# Designing a minibinder for a Microscilla marina STAS/SEC14 domain protein

The site on this STAS/SEC14 domain-containing protein from Microscilla marina mixed aromatic and aliphatic side chains with amides and charges. A helical binder of 75 residues had to cover that hydrophobic surface without burying polar groups unpartnered. All structures and outcomes here were model-based predictions, untested by experiment.

Target sequence: MPPPVFGVFTGKNKHLISLQQPSNYSLLFHYLLITIMELYQNKFVKITYDQEARICIGNWTEETSTATADDFKEWNQRLVEKIEQYKPMGFLANTLNYKFIITPDLQEWSATNVFGRFAKAGVIRIALTVPEDFYSQVALEQFVDEYEGRRIKNRYFSDLGEAKTWLTSLH

Starting binder: MSEKERLMILLVYQFYGMGINFALDAEKDPEKTKKYIKVLKKIFKVFMDKNASDEEVKKANDKFAKLYKEVKLSQ

Here is the predicted structure of the unmutated complex.
Amino acid sequence: MPPPVFGVFTGKNKHLISLQQPSNYSLLFHYLLITIMELYQNKFVKITYDQEARICIGNWTEETSTATADDFKEWNQRLVEKIEQYKPMGFLANTLNYKFIITPDLQEWSATNVFGRFAKAGVIRIALTVPEDFYSQVALEQFVDEYEGRRIKNRYFSDLGEAKTWLTSLH
Amino acid sequence: MSEKERLMILLVYQFYGMGINFALDAEKDPEKTKKYIKVLKKIFKVFMDKNASDEEVKKANDKFAKLYKEVKLSQ
């Protein structure tokens, strides 16, 4: 594929730059690499950080169907460490392929060891992407957390783009 | 996928809301949080029971929906 002409935001103006210039092409790739960072990966999860949006993203895989309670604790410990290091404003949990059943004991463990530390690190929004057939049920009964005084608000989505838009919105 | 498996996965998706609420409430009222976990354990036990009747599963699901609403409203 020959180098395309892309719209690149390189300052105040949204002007296209020619990617036929080697220095411009190298600058574009360098910029893209420094704005999206892979923070951790194993067979269960890939954790990335979008520096521009200030969003940490967890992408869980179907391999979570084989996970143990120890695997659950490990990926959450890694996640919390990255949340504490980078202090994102938002977290996107992509759970479209998530298959691990979180027992009540693990839910209790997570409240203290994960979500309490998210709040202390400054996370104010959590978006979860869920399969469409589950979204309809959670959206109808438990739409948008509007409780006063909560430090973290959470919402469910069936679309990653909508989830990211909400995480970065002015509201 | 069986209906019980579907309900257990639905529980996972709803857990994030409850988990956040538990974390925010833990310092204020840890006994209330323990009470909610105790109720959740009973509900989960029904979902995991291969011999539970359809009526028992439905009743447990209704109780879970009530518990989830109570946790959200207690903020």
């Amino acid at each position: 594929m020959p180098p395309p002409v892309f719209g690149v935001f390189t300052g105040k103006n949204k002007h296209l730059i020619s990617l036929q210039q080697p220095s411009n092409y190298s600058l574009l790739f360098h910029y893209l690499l420094i704005t999206i960072m892979e923070l951790y990966q194993n067979k269960f999860v890939k954790i990335t950080y979008d520096q521009e949006a200030r969003i940490c993203i967890g992408n869980w895989t179907e391999e979570t169907s084989t996970a143990t309670a120890d695997d659950f604790k490990e990926w959450n410990q890694r996640l919390v460490e990255k949340i504490e290091q980078y202090k994102p404003m938002g977290f996107l949990a992509n759970t479209l392929n998530y298959k691990f059943i979180i027992t009540p004991d693990l839910q209790e463990w997570s409240a203290t060891n994960v979500f309490g530390r998210f709040a202390k690190a400054g996370v104010i929004r959590i978006a979860l992407t869920v399969p469409e057939d589950f979204y309809s049920q959670v959206a109808l009964e438990q739409f948008v957390d509007e409780y006063e005084g909560r430090r973290i608000k959470n919402r469910y989505f069936s679309d990653l783009g909508e989830a990211k838009t909400w995480l970065t919105s002015l509201h | 996928m069986s209906e019980k498996e579907r309900l257990m996965i639905l529980l996972v998706y709803q857990f994030y809301g409850m988990g956040i609420n538990f974390a925010l409430d833990a310092e204020k009222d840890p006994e209330k949080t323990k009470k909610y976990i105790k109720v959740l354990k009973k509900i989960f036990k029904v979902f995991m029971d291969k011999n539970a009747s359809d009526e028992e599963v439905k009743k447990a699901n209704d109780k879970f929906a009530k518990l989830y609403k109570e946790v959200k409203l207690s903020q």

Each variant changed the binder and was compared with the template, the best design up to that point.

1. p.Arg6Gly with p.Phe44Lys versus the template: predicted binding was much weaker. Binder Arg6 had touched target Phe134 and hydrogen-bonded to Gln137, while binder Phe44 had covered target Ile101, Thr103 and Pro104. The variant could not be placed reliably; losing either set of contacts might have contributed.

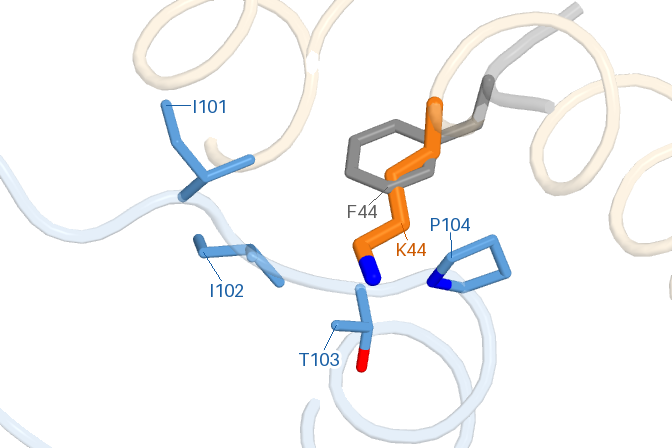
p.Phe44Lys near target Ile101, Thr103 and Pro104, with the old side chain gray, the new one orange and target residues blue. Only one of the repeated predictions is pictured each time, with dashes for its possible hydrogen bonds; only those that persist from model to model count as bonds in the text.

2. Modelled binding after p.Phe15Lys, p.Ala23Phe and p.Lys72Tyr was far weaker. The original residues had touched target Gln107, Ala111/Phe115 and Tyr147, respectively. No dependable binding arrangement emerged. Charge at 15 or crowding at 23 were plausible but unseparated causes.

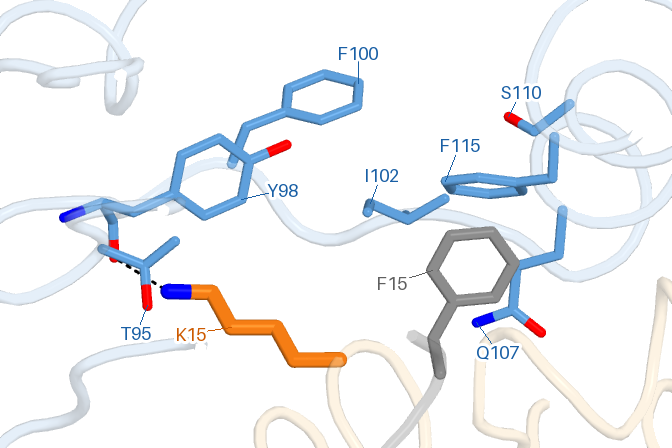
p.Phe15Lys near target Tyr98, Ile102 and Gln107.

3. As for p.Ala23Gly, the binder was predicted to bind better, and this became the template. In the first helix, alanine's methyl had pressed against target Ala111 and Phe115; glycine only grazed them and Gly116. Removing it probably let the helix settle closer, and binder Tyr16 now reached target Ala93.

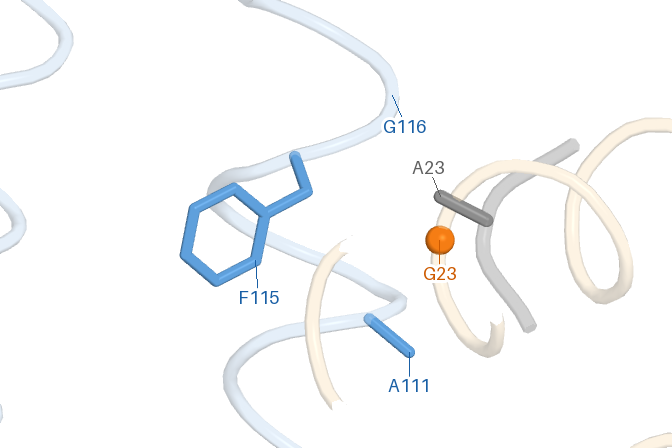
p.Ala23Gly beside target Ala111, Phe115 and Gly116.

4. Together, p.Phe15Leu, p.Tyr16Phe and p.Lys28Asp strongly favored predicted binding and were carried forward. Binder Leu15 kept target Ile102 but released Tyr98. Binder Phe16 retained target Trp60, Ala93 and Leu128, gave up Phe115 and added Thr95, Tyr98 and Ile102, a largely nonpolar pocket where shedding a hydroxyl plausibly helped. Binder Asp28 formed a salt bridge with target Arg151, whereas lysine had lacked a steady partner. No single change could be credited.

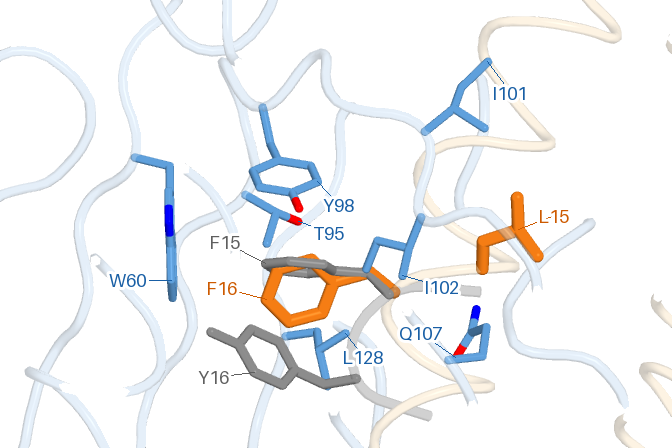
p.Tyr16Phe and p.Phe15Leu among target Trp60, Tyr98, Ile102 and Leu128.

5. According to the structural model, p.Val12Lys left binding essentially unaffected, so the template stayed. Valine had touched target Tyr98 and Lys99; lysine touched Lys99 and Ile101. Its hydrocarbon stem probably replaced valine's contribution along this target loop.

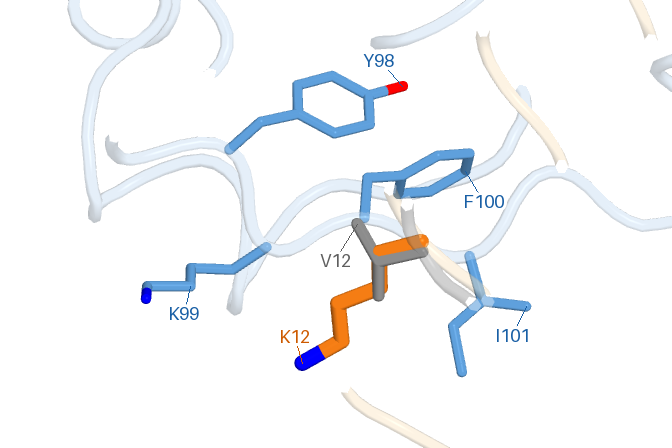
p.Val12Lys beside target Tyr98, Lys99 and Ile101.

6. The expectation for p.Arg6Lys, p.Tyr68Leu and p.Gln75Thr was weaker binding. Binder Lys6 lost arginine's contact with target Phe134 and its hydrogen bonds to Asp133 and Gln137. In the third helix, Leu68 lost tyrosine's hydrogen bonds to target Tyr156 and the Val138 backbone, which a hydrocarbon side chain cannot make. Binder residue 75 moved from target Gly149 to Arg150.

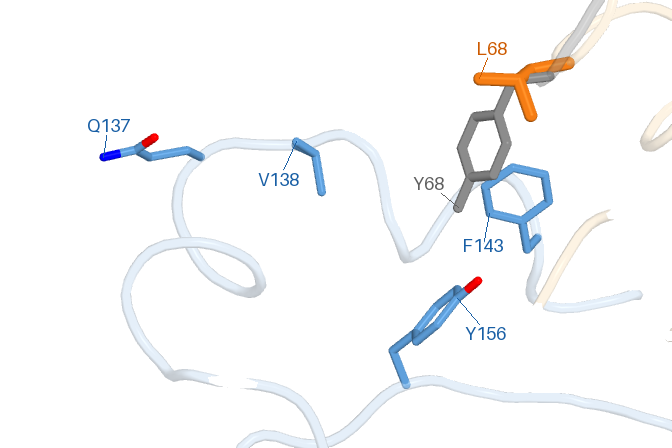
p.Tyr68Leu near target Val138 and Tyr156.

7. p.Phe16Tyr with p.Gly23Asn versus the template: computed binding was much weaker. The binder shifted, with residue 16 leaving its pocket for target Phe143 and Asn23 meeting target Arg150. Tyrosine had occupied that pocket earlier, so extra bulk at 23 was the likelier cause of displacement.

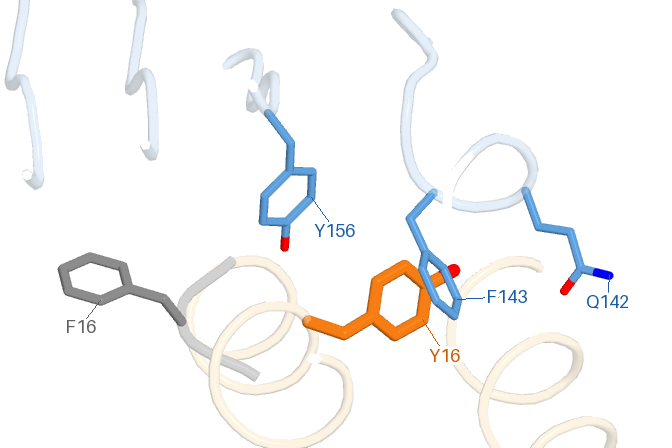
p.Phe16Tyr near target Gln142, Phe143 and Tyr156, with the old binder overlaid on the new pose.

8. Predicted binding after p.Arg6Lys and p.Val12Lys was about the same, and neither was kept. Binder Lys12 again touched target Lys99 and Ile101, while Lys6 lost arginine's hydrogen bonds and only brushed target Phe134. Those bonds therefore seemed dispensable, pointing to position 68 or 75 for the decline in variant 6.

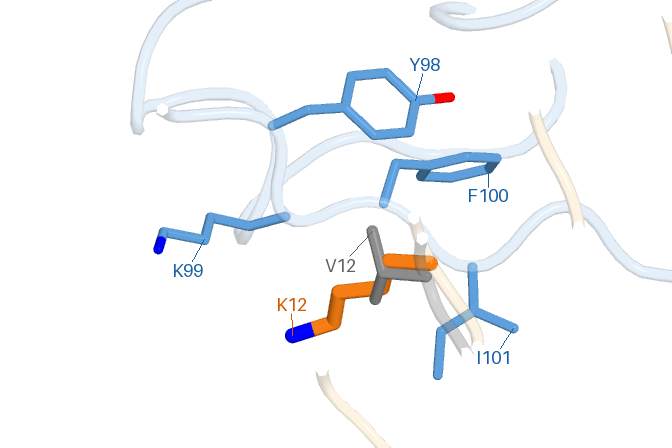
p.Val12Lys alongside target Tyr98, Lys99 and Ile101.

9. As for p.Tyr13Thr, p.Asp28Thr and p.Leu73Arg, the binder was expected to bind far worse. Binder Thr13 kept target Val130 and Phe134 but lost Thr95, Pro131 and hydrogen bonds to Leu96 and Tyr156. Uncharged Thr28 gave up the salt bridge to target Arg151. Binder Arg73 paired with target Asp145, in place of leucine's contact with Glu141, apparently without compensating.

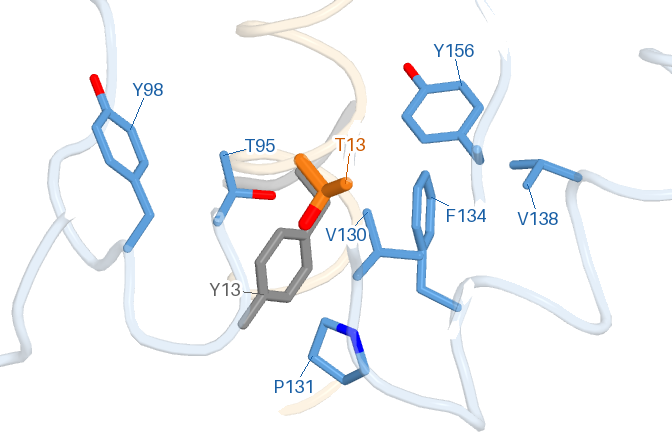
p.Tyr13Thr among target Thr95, Val130, Phe134 and Tyr156.

10. In the first helix, p.Phe22Tyr strongly disfavored predicted binding. Both rings lay against target Gln107, so the local contacts did not explain the drop. Elsewhere, binder Ile20 lost target Leu128 and binder Lys41 lost its salt bridge to target Glu108, although other contacts formed.

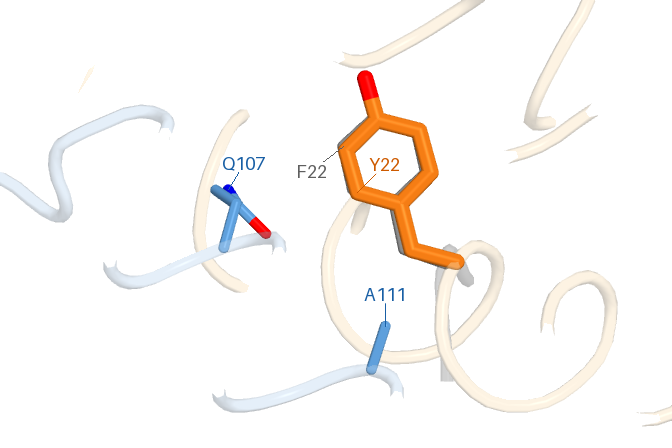
p.Phe22Tyr beside target Gln107 and Ala111.

11. According to the model, p.Tyr13Pro with p.Gly19Ser increased binding, giving a new template. Binder Pro13 lost target Thr95, Leu96 and Pro131 but kept Val130, Phe134 and the backbone hydrogen bond to Tyr156. Binder Ser19 preserved glycine's backbone bond to target Gln107. Nearby, binder Gln14 gained target Phe134 and a hydrogen bond to Gln142, and binder Phe16 reached target Phe115. The pair perhaps reseated the helix, since proline often bends one.

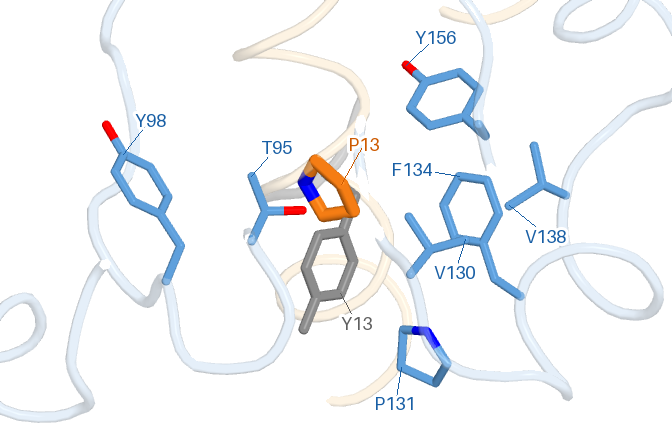
p.Tyr13Pro among target Val130, Phe134 and Tyr156.

12. The forecast for p.Phe16Met, p.Phe44Tyr and p.Lys72Ala was much weaker binding. Binder Met16 retained only target Thr95 and Leu128, suggesting that a flexible chain filled the pocket less well than a ring. Binder Tyr44 kept phenylalanine's partners, while Ala72 lost lysine's hydrogen bonds to the backbone of target Gln142 and Val144.

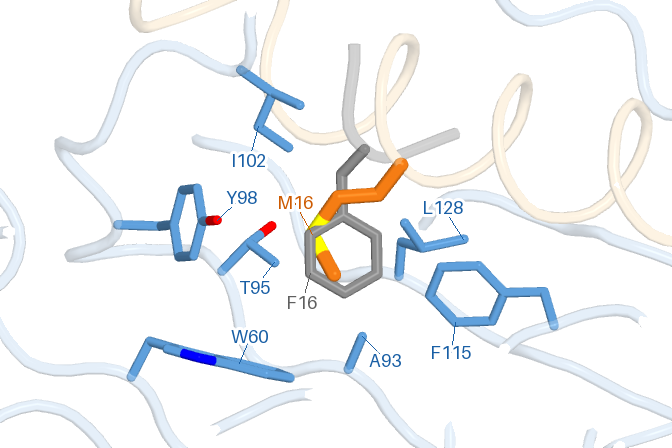
p.Phe16Met among target Trp60, Thr95, Phe115 and Leu128.

13. p.Phe16Tyr with p.Ser19Val versus the template: predicted binding was weaker. Binder Tyr16 stayed in the pocket this time, exchanging target Trp60 for Ile102, while Val19 added contact with target Gln107 and Phe115. Burying a hydroxyl or wedging in a branched side chain may have outweighed the added contact.

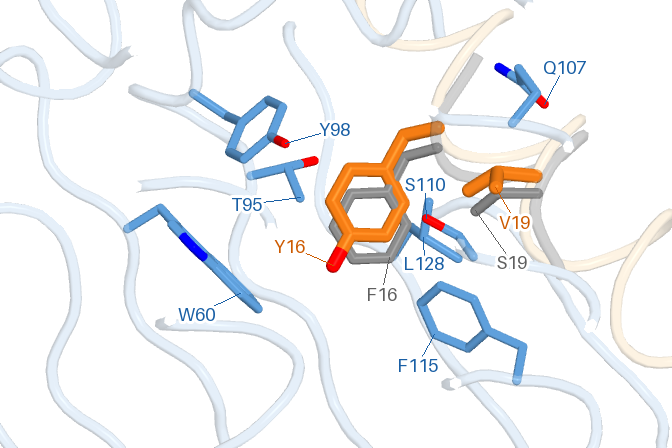
p.Phe16Tyr and p.Ser19Val near target Trp60, Gln107 and Phe115.

14. Modelled binding after p.Met8Asn was weaker. Methionine had rested against target Ile101, which the shorter, polar asparagine scarcely reached. That hydrophobic contact probably mattered, though binder Phe16 also lost target Phe115.

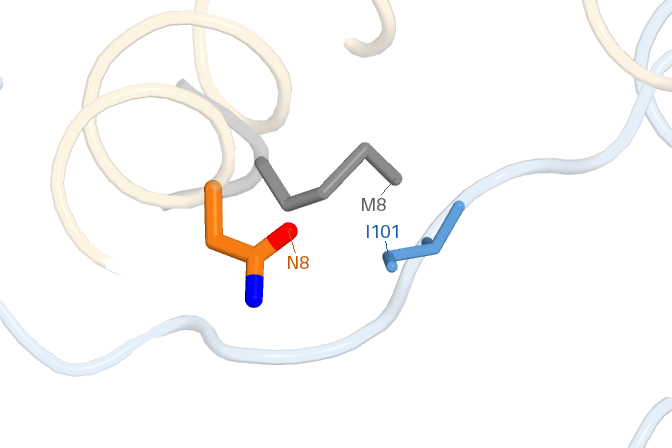
p.Met8Asn beside target Ile101.

15. As for p.Gln14Leu, p.Ile37Lys and p.Leu40Met, the binder was predicted to bind much worse. Binder Leu14 reached target Leu140 and Tyr156 but could not keep the hydrogen bond to Gln142. In the second helix, Lys37 traded target Pro104 for salt bridges with Asp105 and Glu108, and Met40 lost target Gln107. Such exposed ion pairs often repay little, because water competes for them.

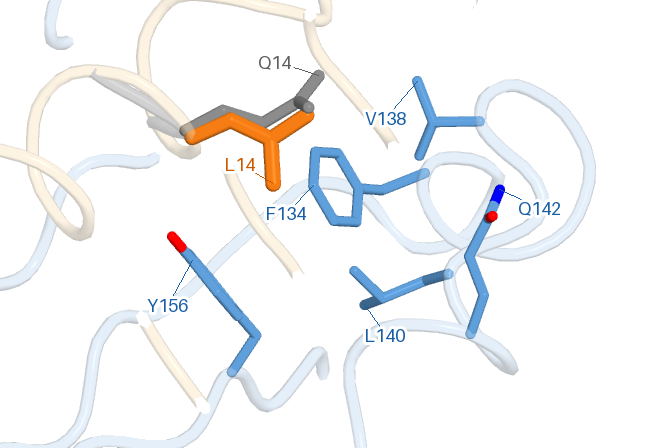
p.Gln14Leu among target Phe134, Leu140, Gln142 and Tyr156.

16. The pair p.Arg6Leu and p.Ile20Phe disfavored computed binding. Binder Leu6 lost the hydrogen bond to target Gln137. Binder Phe20 kept target Phe115, Ile126 and Leu128, lost Asn154 and added Phe91 and Phe118. The larger ring may have disturbed its neighbor, since binder Phe16 lost target Phe115.

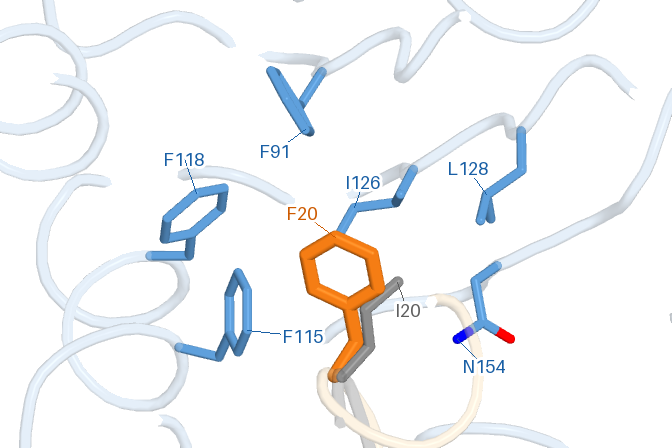
p.Ile20Phe among target Phe91, Phe115, Phe118 and Ile126.

17. According to the model, p.Pro13Ile with p.Gln75Leu greatly decreased binding. The binder adopted another orientation, with residue 13 leaving target Val130, Phe134 and Tyr156 and only skimming Gln107. Binder residue 75 still touched target Tyr147. A branched side chain at 13 may have fitted poorly, as with threonine, though neither was tried alone.

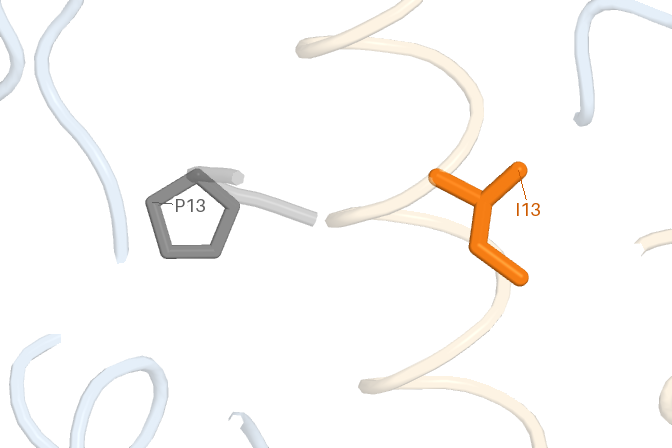
p.Pro13Ile, with the old binder overlaid on the new pose and no target residue close enough to draw.

18. The expectation for p.Phe16Asn, p.Ser19Ile and p.Phe22Val was far weaker binding. Small, polar Asn16 left the target's hydrophobic pocket largely unfilled, a likely cost. Binder Ile19 touched target Gln107, Ser110 and Phe115 but lost serine's backbone hydrogen bond, and binder Val22 lost the ring's contact with target Gln107.

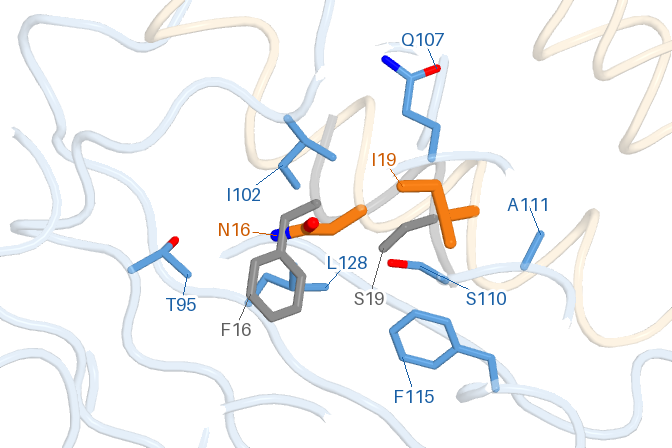
p.Phe16Asn and p.Ser19Ile near target Thr95, Gln107, Phe115 and Leu128.

Variant 11 was the best overall, with far stronger predicted binding than the start. It carried p.Tyr13Pro, p.Phe15Leu, p.Tyr16Phe, p.Gly19Ser, p.Ala23Gly and p.Lys28Asp.

Final binder: MSEKERLMILLVPQLFGMSINFGLDAEDDPEKTKKYIKVLKKIFKVFMDKNASDEEVKKANDKFAKLYKEVKLSQ

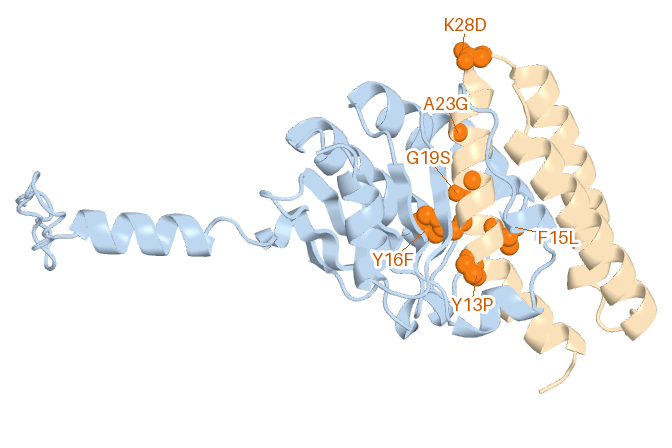
The final complex, with the target pale blue, the binder pale orange and side chains differing from the start as orange spheres.

The predictions favored an interface carried mainly by the binder's first helix. Phe16 filled the pocket of target Trp60, Ala93, Tyr98, Phe115 and Leu128, with Ile20 alongside and Met8 covering target Ile101. Small residues suited 19 and 23, where the binder backbone hydrogen-bonded to target Gln107 and Gly116. Pro13 sat against target Val130 and Phe134, and Phe22 against target Gln107.

Around this core, the favored design placed hydrophobic Ile37, Leu40 and Phe44 over target Pro104. Binder Gln14, Tyr68 and Lys72 supplied hydrogen bonds, while binder Asp25 and Glu27 paired with target Arg150 and Lys120. Positions 6 and 12 tolerated lysine.

Single changes argued for avoiding a side chain at 23, a short polar residue at 8 and tyrosine at 22. Combined changes argued more tentatively against anything but phenylalanine at 16, branching at 13 or 19, a ring at 20, and removing the hydrogen-bonding groups at 14, 68 and 72.